Biochemist: The target is a DUF4352 domain-containing protein from Peribacillus: MNETLNVGLIEVNIKEMKVMHATPDYSMIDFFHGYTHDEDFDIVKVNVEIKNNSDKKIKFSPVAFLETDRGEHLTWEDEIYLEELTGEIEGNSSKSGNIGFILNDGNIKGISVMSSDAVNDEGKVLAKGKSAEVAF

The starting nanobody is: QVQLVESGGGLVQAGGSLRLSCAASGSISDYFSVGWYRQAPGKQRELVAAIYSTGYIRYADSVKGRFTLSRDNAKNTVYLQMNSLKPEDTAVYYCNVRNFSAYWGQGTQVTVSS

Structural biologist: All structures and binding effects here are predictions from modelled interfaces, not measurements.

Biochemist: Numbering sequentially along each chain, binder Phe32 in CDR1 rests against the target's Trp76, Ser116 and Asp117. What does Phe32 to Met do?

Structural biologist: It is predicted to be beneficial, and this variant becomes the template for further swaps. Met32 keeps Trp76 and Ser116 but leaves Asp117, while binder Ser33 eases off Trp76. A flexible side chain may fit more comfortably in this setting.

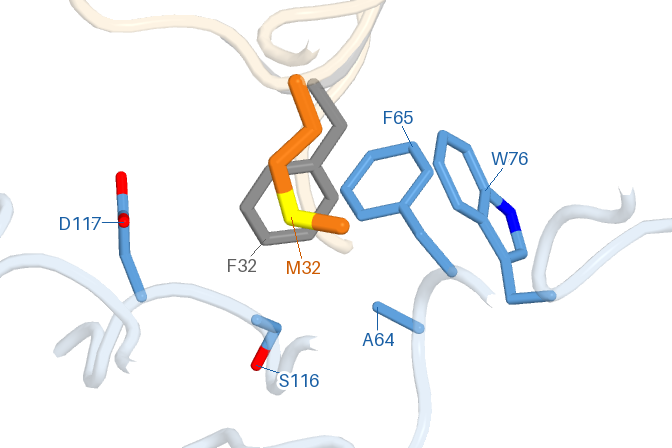
Phe32 to Met, with the old side chain gray, the new one orange, and target residues including Trp76, Ser116 and Asp117 blue. These views use one predicted model apiece and draw its polar contacts as dashes; the text follows the consensus of the predictions, so the two can differ.

Biochemist: Met32 touches target Trp76 and Ser116, and CDR3's Phe100 lies against target Lys59, Phe60, Ser61, Ser116 and Val119. What about Met32 to Tyr with Phe100 to Thr?

Structural biologist: The pair is predicted to be strongly deleterious. No reliable pose emerges. Threonine probably cannot cover the same patch as phenylalanine, but either swap could be responsible.

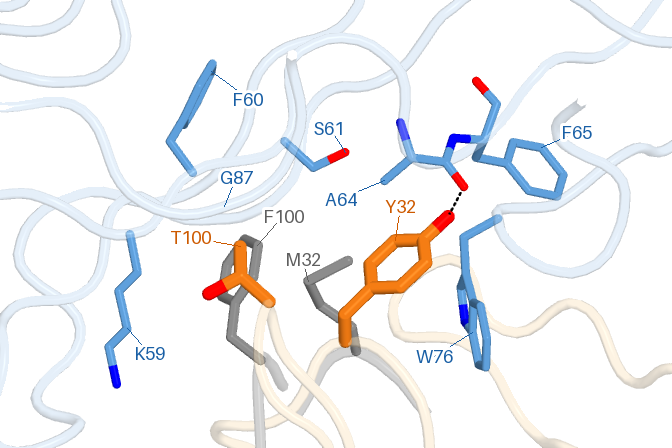
Met32 to Tyr and Phe100 to Thr, near target Lys59, Phe60, Phe65 and Trp76.

Biochemist: Tyr56 in CDR2 leans on target His73. How does Tyr56 to Gln fare?

Structural biologist: By the model, it is far less likely to bind. The pose shifts, Gln56 hydrogen-bonds to target Ser131, and despite some new contacts elsewhere, binder Tyr52 loses target Thr75, Trp76 and Glu77. A ring against His73 may help hold CDR2 in place.

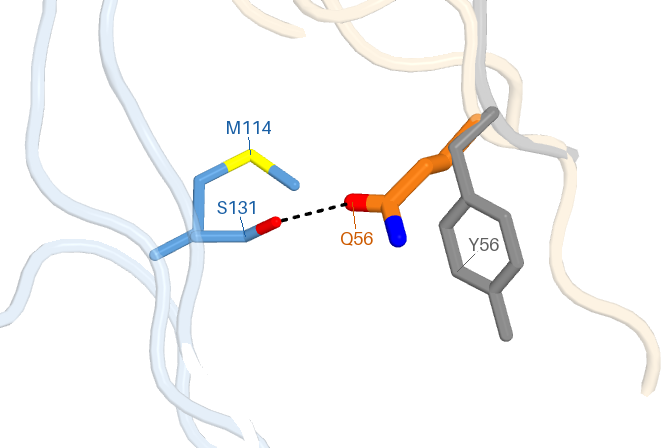
Tyr56 to Gln, with the old binder laid onto the new pose near target Met114 and Ser131.

Biochemist: CDR2's Arg58 forms salt bridges with target Glu77 and Asp78 and a hydrogen bond to the His73 backbone. And Arg58 to His?

Structural biologist: The prediction is strongly deleterious. The binder cannot be placed with confidence. A short, mostly uncharged ring probably suits this acidic patch poorly.

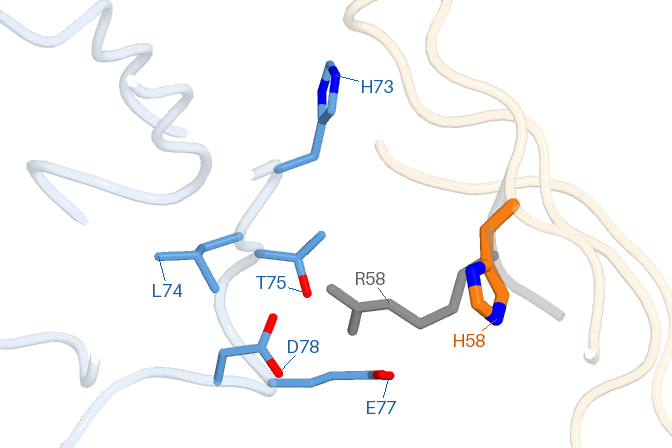
Arg58 to His beside target His73, Glu77 and Asp78.

Biochemist: What about Met32 to Tyr alone, where methionine meets target Trp76 and Ser116?

Structural biologist: Binding becomes much less likely in the model. Tyr32 lies against target Phe65 instead, and binder Tyr52, Arg58 and Phe100 lose their links to Trp76, Glu77 and Ser61, respectively. The rigid, hydroxyl-tipped ring seems to unsettle the wider interface.

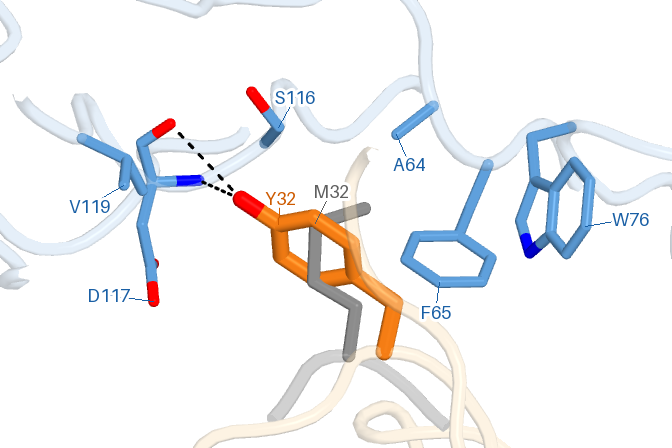
Met32 to Tyr among target Phe65, Trp76 and Ser116.

Biochemist: Next to Met32, binder Ser33 only grazes target Trp76. What happens with Met32 to Phe plus Ser33 to Thr?

Structural biologist: Together they are predicted to be highly deleterious. Phe32 touches target Ser116 and Asp117 but misses Trp76, which Thr33 still only grazes. This undoes the earlier gain, and branched threonine may also constrain the loop.

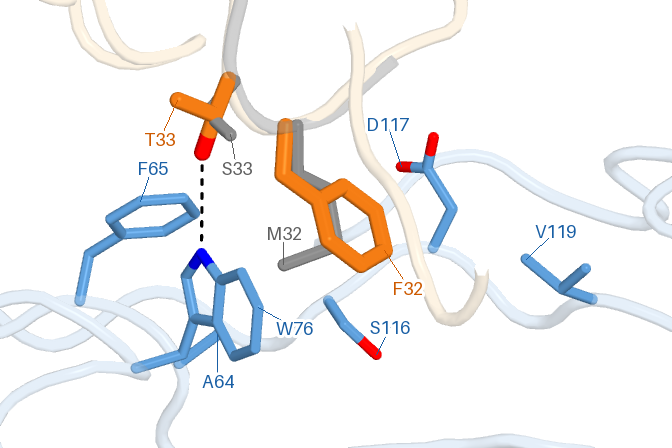
Met32 to Phe and Ser33 to Thr, with target Trp76, Ser116 and Asp117.

Biochemist: Tyr56 contacts target His73, and CDR3's Arg98 lies along target Trp76. What comes of Tyr56 to Trp with Arg98 to Lys?

Structural biologist: This variant is more likely to bind, by the model, and both swaps join Met32 in the template. Trp56 spans target His73 and Thr75, while Lys98 keeps Trp76 and adds a salt bridge to Glu77. Binder Tyr52 and Arg58 release Glu77, and Arg58 also loses its bond to His73. Either the broader ring or the new charge pairing could explain the gain.

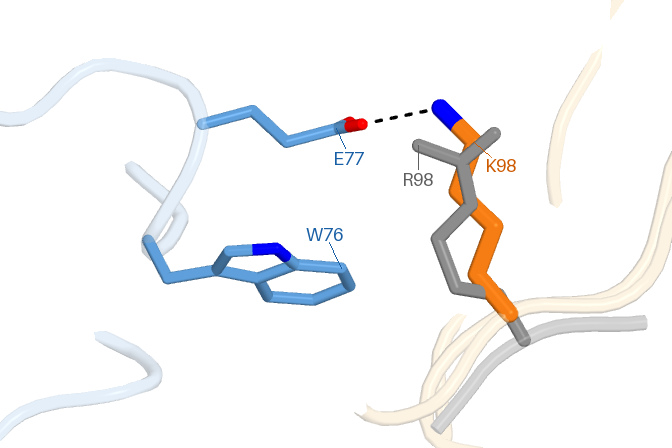
Arg98 to Lys beside target Trp76 and Glu77.

Biochemist: Neither Val34 in CDR1 nor Ser101 in CDR3 consistently touches the target. What about Val34 to Thr with Ser101 to Gly?

Structural biologist: The predicted effect is neutral, so the template stays. Neither new residue engages the target, which is probably why little changes.

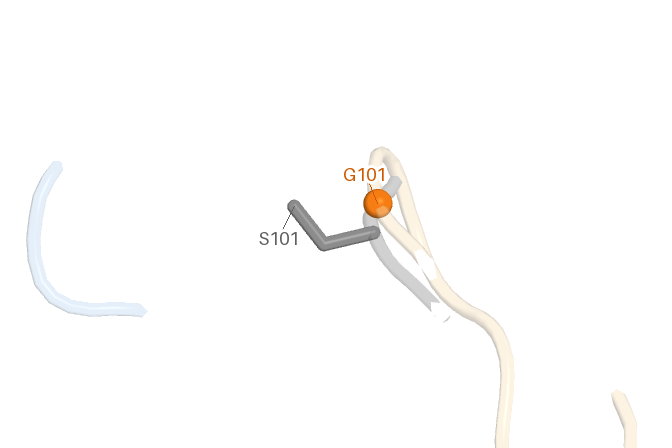
Ser101 to Gly, with no target residue close enough to draw.

Biochemist: And Ser101 to Gly by itself?

Structural biologist: It too is predicted to be neutral. Glycine makes no lasting contact, and the result suggests that the paired swaps are not masking each other.

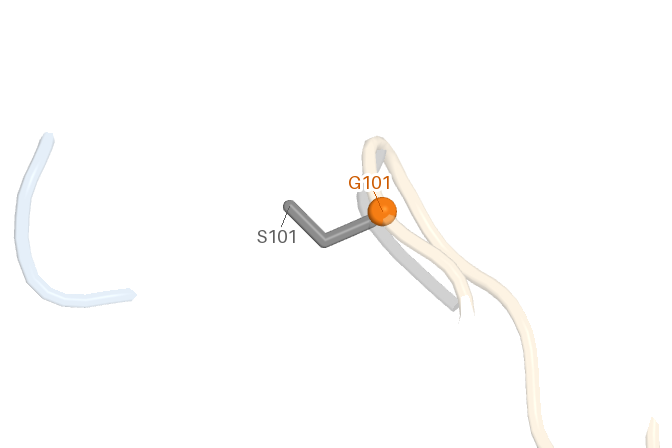
Ser101 to Gly, with the target too distant to appear.

Biochemist: Binder Ser33 brushes target Trp76, and Arg58 now pairs with target Asp78. What do Ser33 to Asn and Arg58 to Lys do?

Structural biologist: The model makes this variant less likely to bind. Asn33 skims target Glu77 and Lys58 has no stable partner. Binder Met32 gains target Phe65, but Lys98 comes off target Trp76. The lost salt bridge or the lost packing might account for it.

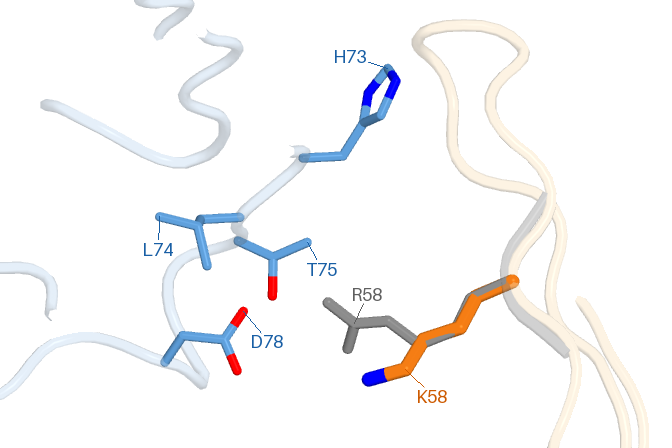
Arg58 to Lys near target His73, Thr75 and Asp78.

Biochemist: What about Arg58 to Lys alone, opposite target Asp78?

Structural biologist: That comes out neutral in the prediction. The salt bridge disappears, as does Trp56's contact with target Thr75, so both seem dispensable on this template. This implicates Asn33, alone or in combination, in the previous variant's decline.

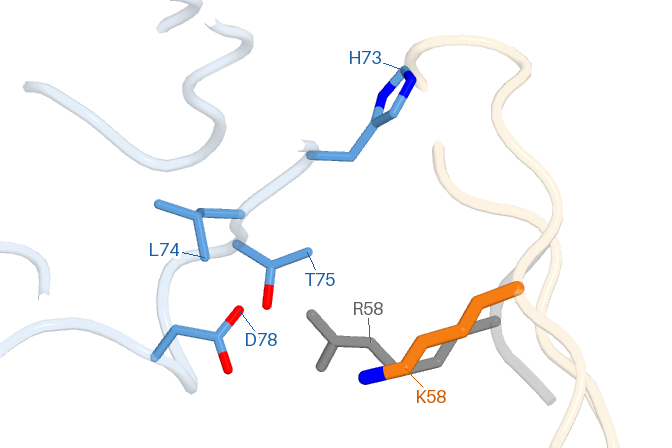
Arg58 to Lys with target His73, Leu74, Thr75 and Asp78.

Biochemist: Met32 still sits against target Trp76 and Ser116. How does Met32 to Phe fare on this template?

Structural biologist: It is about as likely to bind, by the model, and Met32 stays. Phe32 now meets target Phe65, Thr75, Trp76 and Glu77. Binder Asp30 gains a salt bridge to target Lys128 and Phe100 reaches Trp76, while binder Tyr52 and Lys98 lose Trp76. Gains and losses may cancel, so methionine's advantage seems to depend on its surroundings.

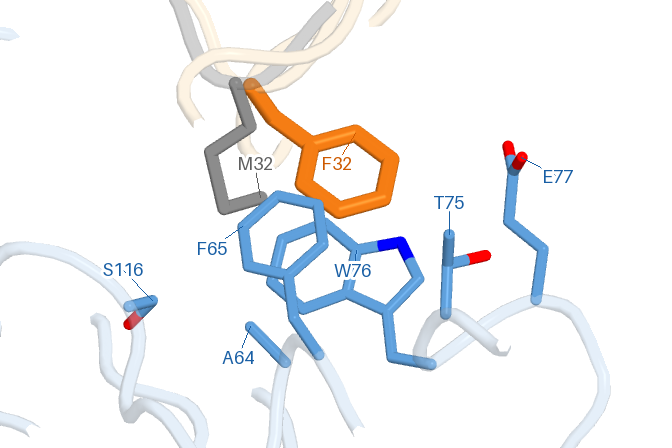
Met32 to Phe among target Phe65, Thr75, Trp76 and Glu77.

Biochemist: CDR1's Ser29 just reaches target Lys128, and CDR2's Tyr52 nestles against target Phe65, Thr75 and Trp76. What about Ser29 to Gly with Tyr52 to Phe?

Structural biologist: The combination is predicted to be neutral and is not kept. Gly29 has no regular contact, Phe52 retains tyrosine's partners, and Trp56 trades target Thr75 for Phe65 and Glu67. The ring at 52 appears to matter more than its hydroxyl.

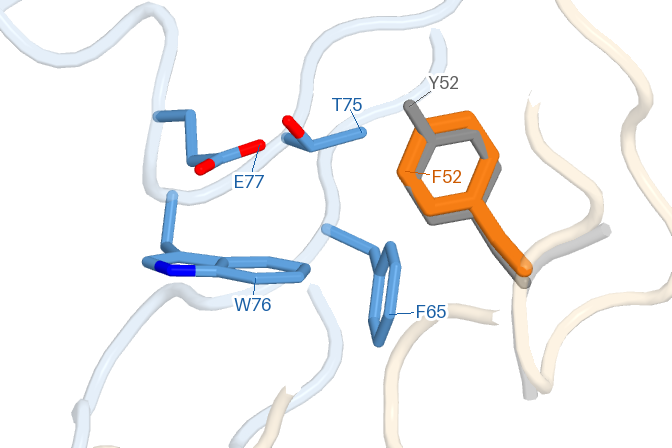
Tyr52 to Phe beside target Phe65, Thr75 and Trp76.

Biochemist: CDR2's Thr54 touches target Phe65, and Phe100 covers the patch around target Phe60. What follows from Thr54 to Phe with Phe100 to Tyr?

Structural biologist: The variant is far less likely to bind, according to the model. Yet Phe54 adds target Met114, and Tyr100 hydrogen-bonds to target Ser116 and the backbones of Ser61 and Asp117. These contacts don't explain the drop, and neither swap can be singled out.

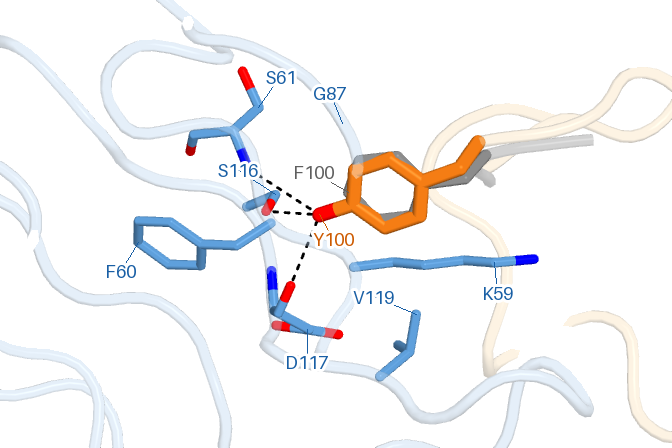
Phe100 to Tyr among target Phe60, Ser61, Ser116 and Asp117.

Biochemist: Trp56 spans target His73 and Thr75. What does Trp56 to His do?

Structural biologist: The prediction is neutral, leaving the template unchanged. His56 keeps only His73, which binder Tyr52, Thr54 and Arg58 now also engage. A smaller aromatic ring seems sufficient.

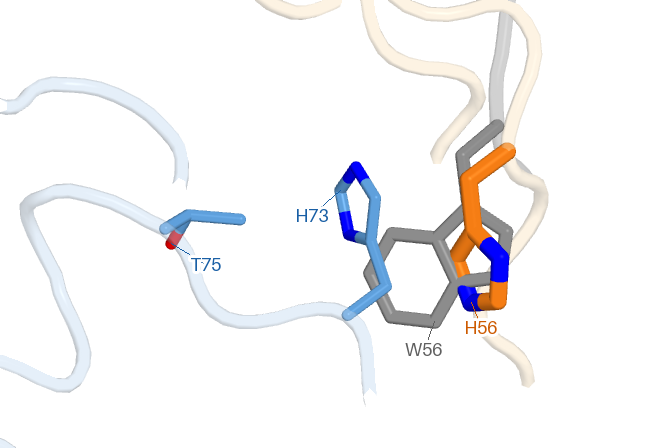
Trp56 to His beside target His73 and Thr75.

Biochemist: And Trp56 to Tyr, against the same residues?

Structural biologist: Modelled binding is about equally likely, so Trp56 stays. Tyr56 touches target His73, and Arg58 regains its backbone hydrogen bond there. Since restoring tyrosine costs little, Lys98 probably supplies most of the earlier joint gain.

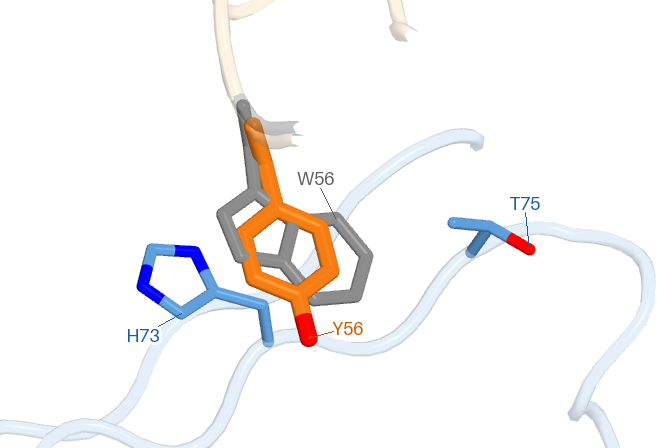
Trp56 to Tyr near target His73 and Thr75.

Biochemist: How about Trp56 to Leu at that spot?

Structural biologist: That swap is predicted to be deleterious. Leu56 still reaches target His73, and binder Tyr52 and Arg58 recover hydrogen bonds. Comparing the variants suggests that His73 favors a flat aromatic partner over a merely hydrophobic one.

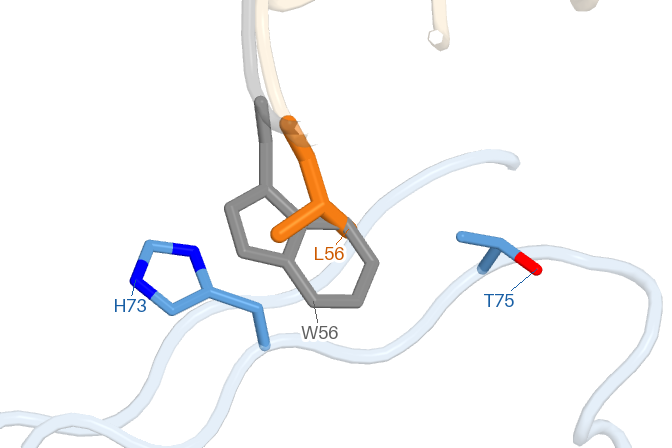
Trp56 to Leu with target His73 and Thr75.

Biochemist: With Trp56 on target His73 and Thr75, and Phe100 on the target's Phe60 patch, what about Trp56 to Arg plus Phe100 to Trp?

Structural biologist: Binding is much less likely, by the model. Arg56 keeps His73 and forms a salt bridge with target Glu67, while Trp100 gains target Thr86 and Gly87 but loses Val119. The cause could be losing the ring at 56, enlarging the one at 100, or both.

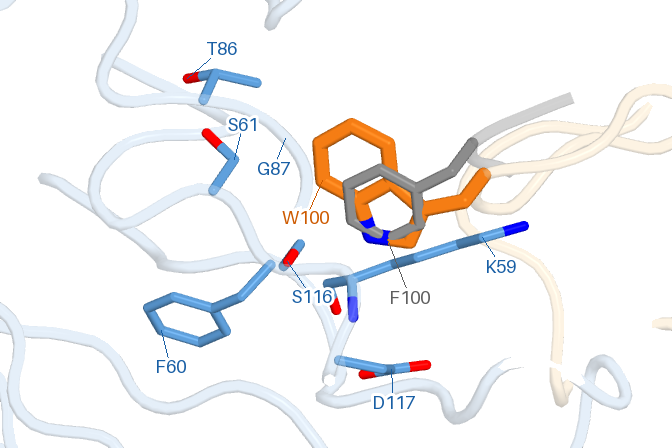
Phe100 to Trp among target Lys59, Phe60, Thr86 and Gly87.

Biochemist: Which design comes out best overall?

Structural biologist: The template carrying Phe32 to Met, Tyr56 to Trp and Arg98 to Lys. It is predicted to be far more likely to bind than the starting nanobody, with moderate confidence in its interface.

Its sequence is: QVQLVESGGGLVQAGGSLRLSCAASGSISDYMSVGWYRQAPGKQRELVAAIYSTGWIRYADSVKGRFTLSRDNAKNTVYLQMNSLKPEDTAVYYCNVKNFSAYWGQGTQVTVSS

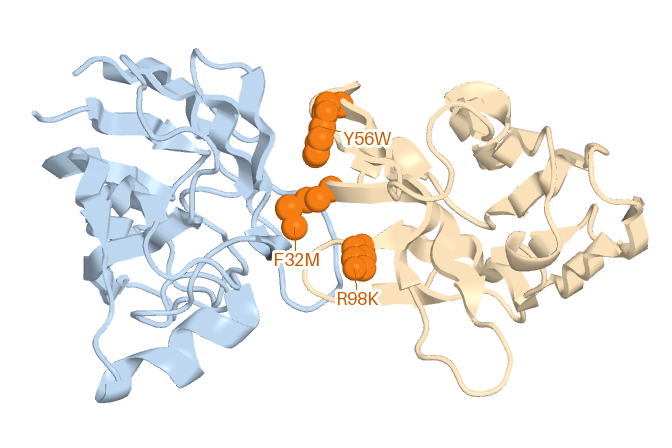
The whole final complex, with the target pale blue, the binder pale orange and side chains that differ from the start as orange spheres.

Biochemist: What does this target want from a binder?

Structural biologist: The predictions favor surrounding target Trp76 with methionine at binder position 32, an aromatic ring at 52, and lysine at 98, which also pairs with target Glu77. They favor an aromatic at 56 against target His73, and phenylalanine at 100 on the Phe60 patch, though 100 is never changed alone. With Trp56 and Lys98 present, phenylalanine is tolerated at 32, and either arginine or lysine serves at 58.

They disfavor tyrosine at 32, glutamine or leucine at 56, and histidine at 58. Paired swaps also suggest caution about enlarging Ser33 or Thr54 or replacing Phe100, even when the replacement adds contacts.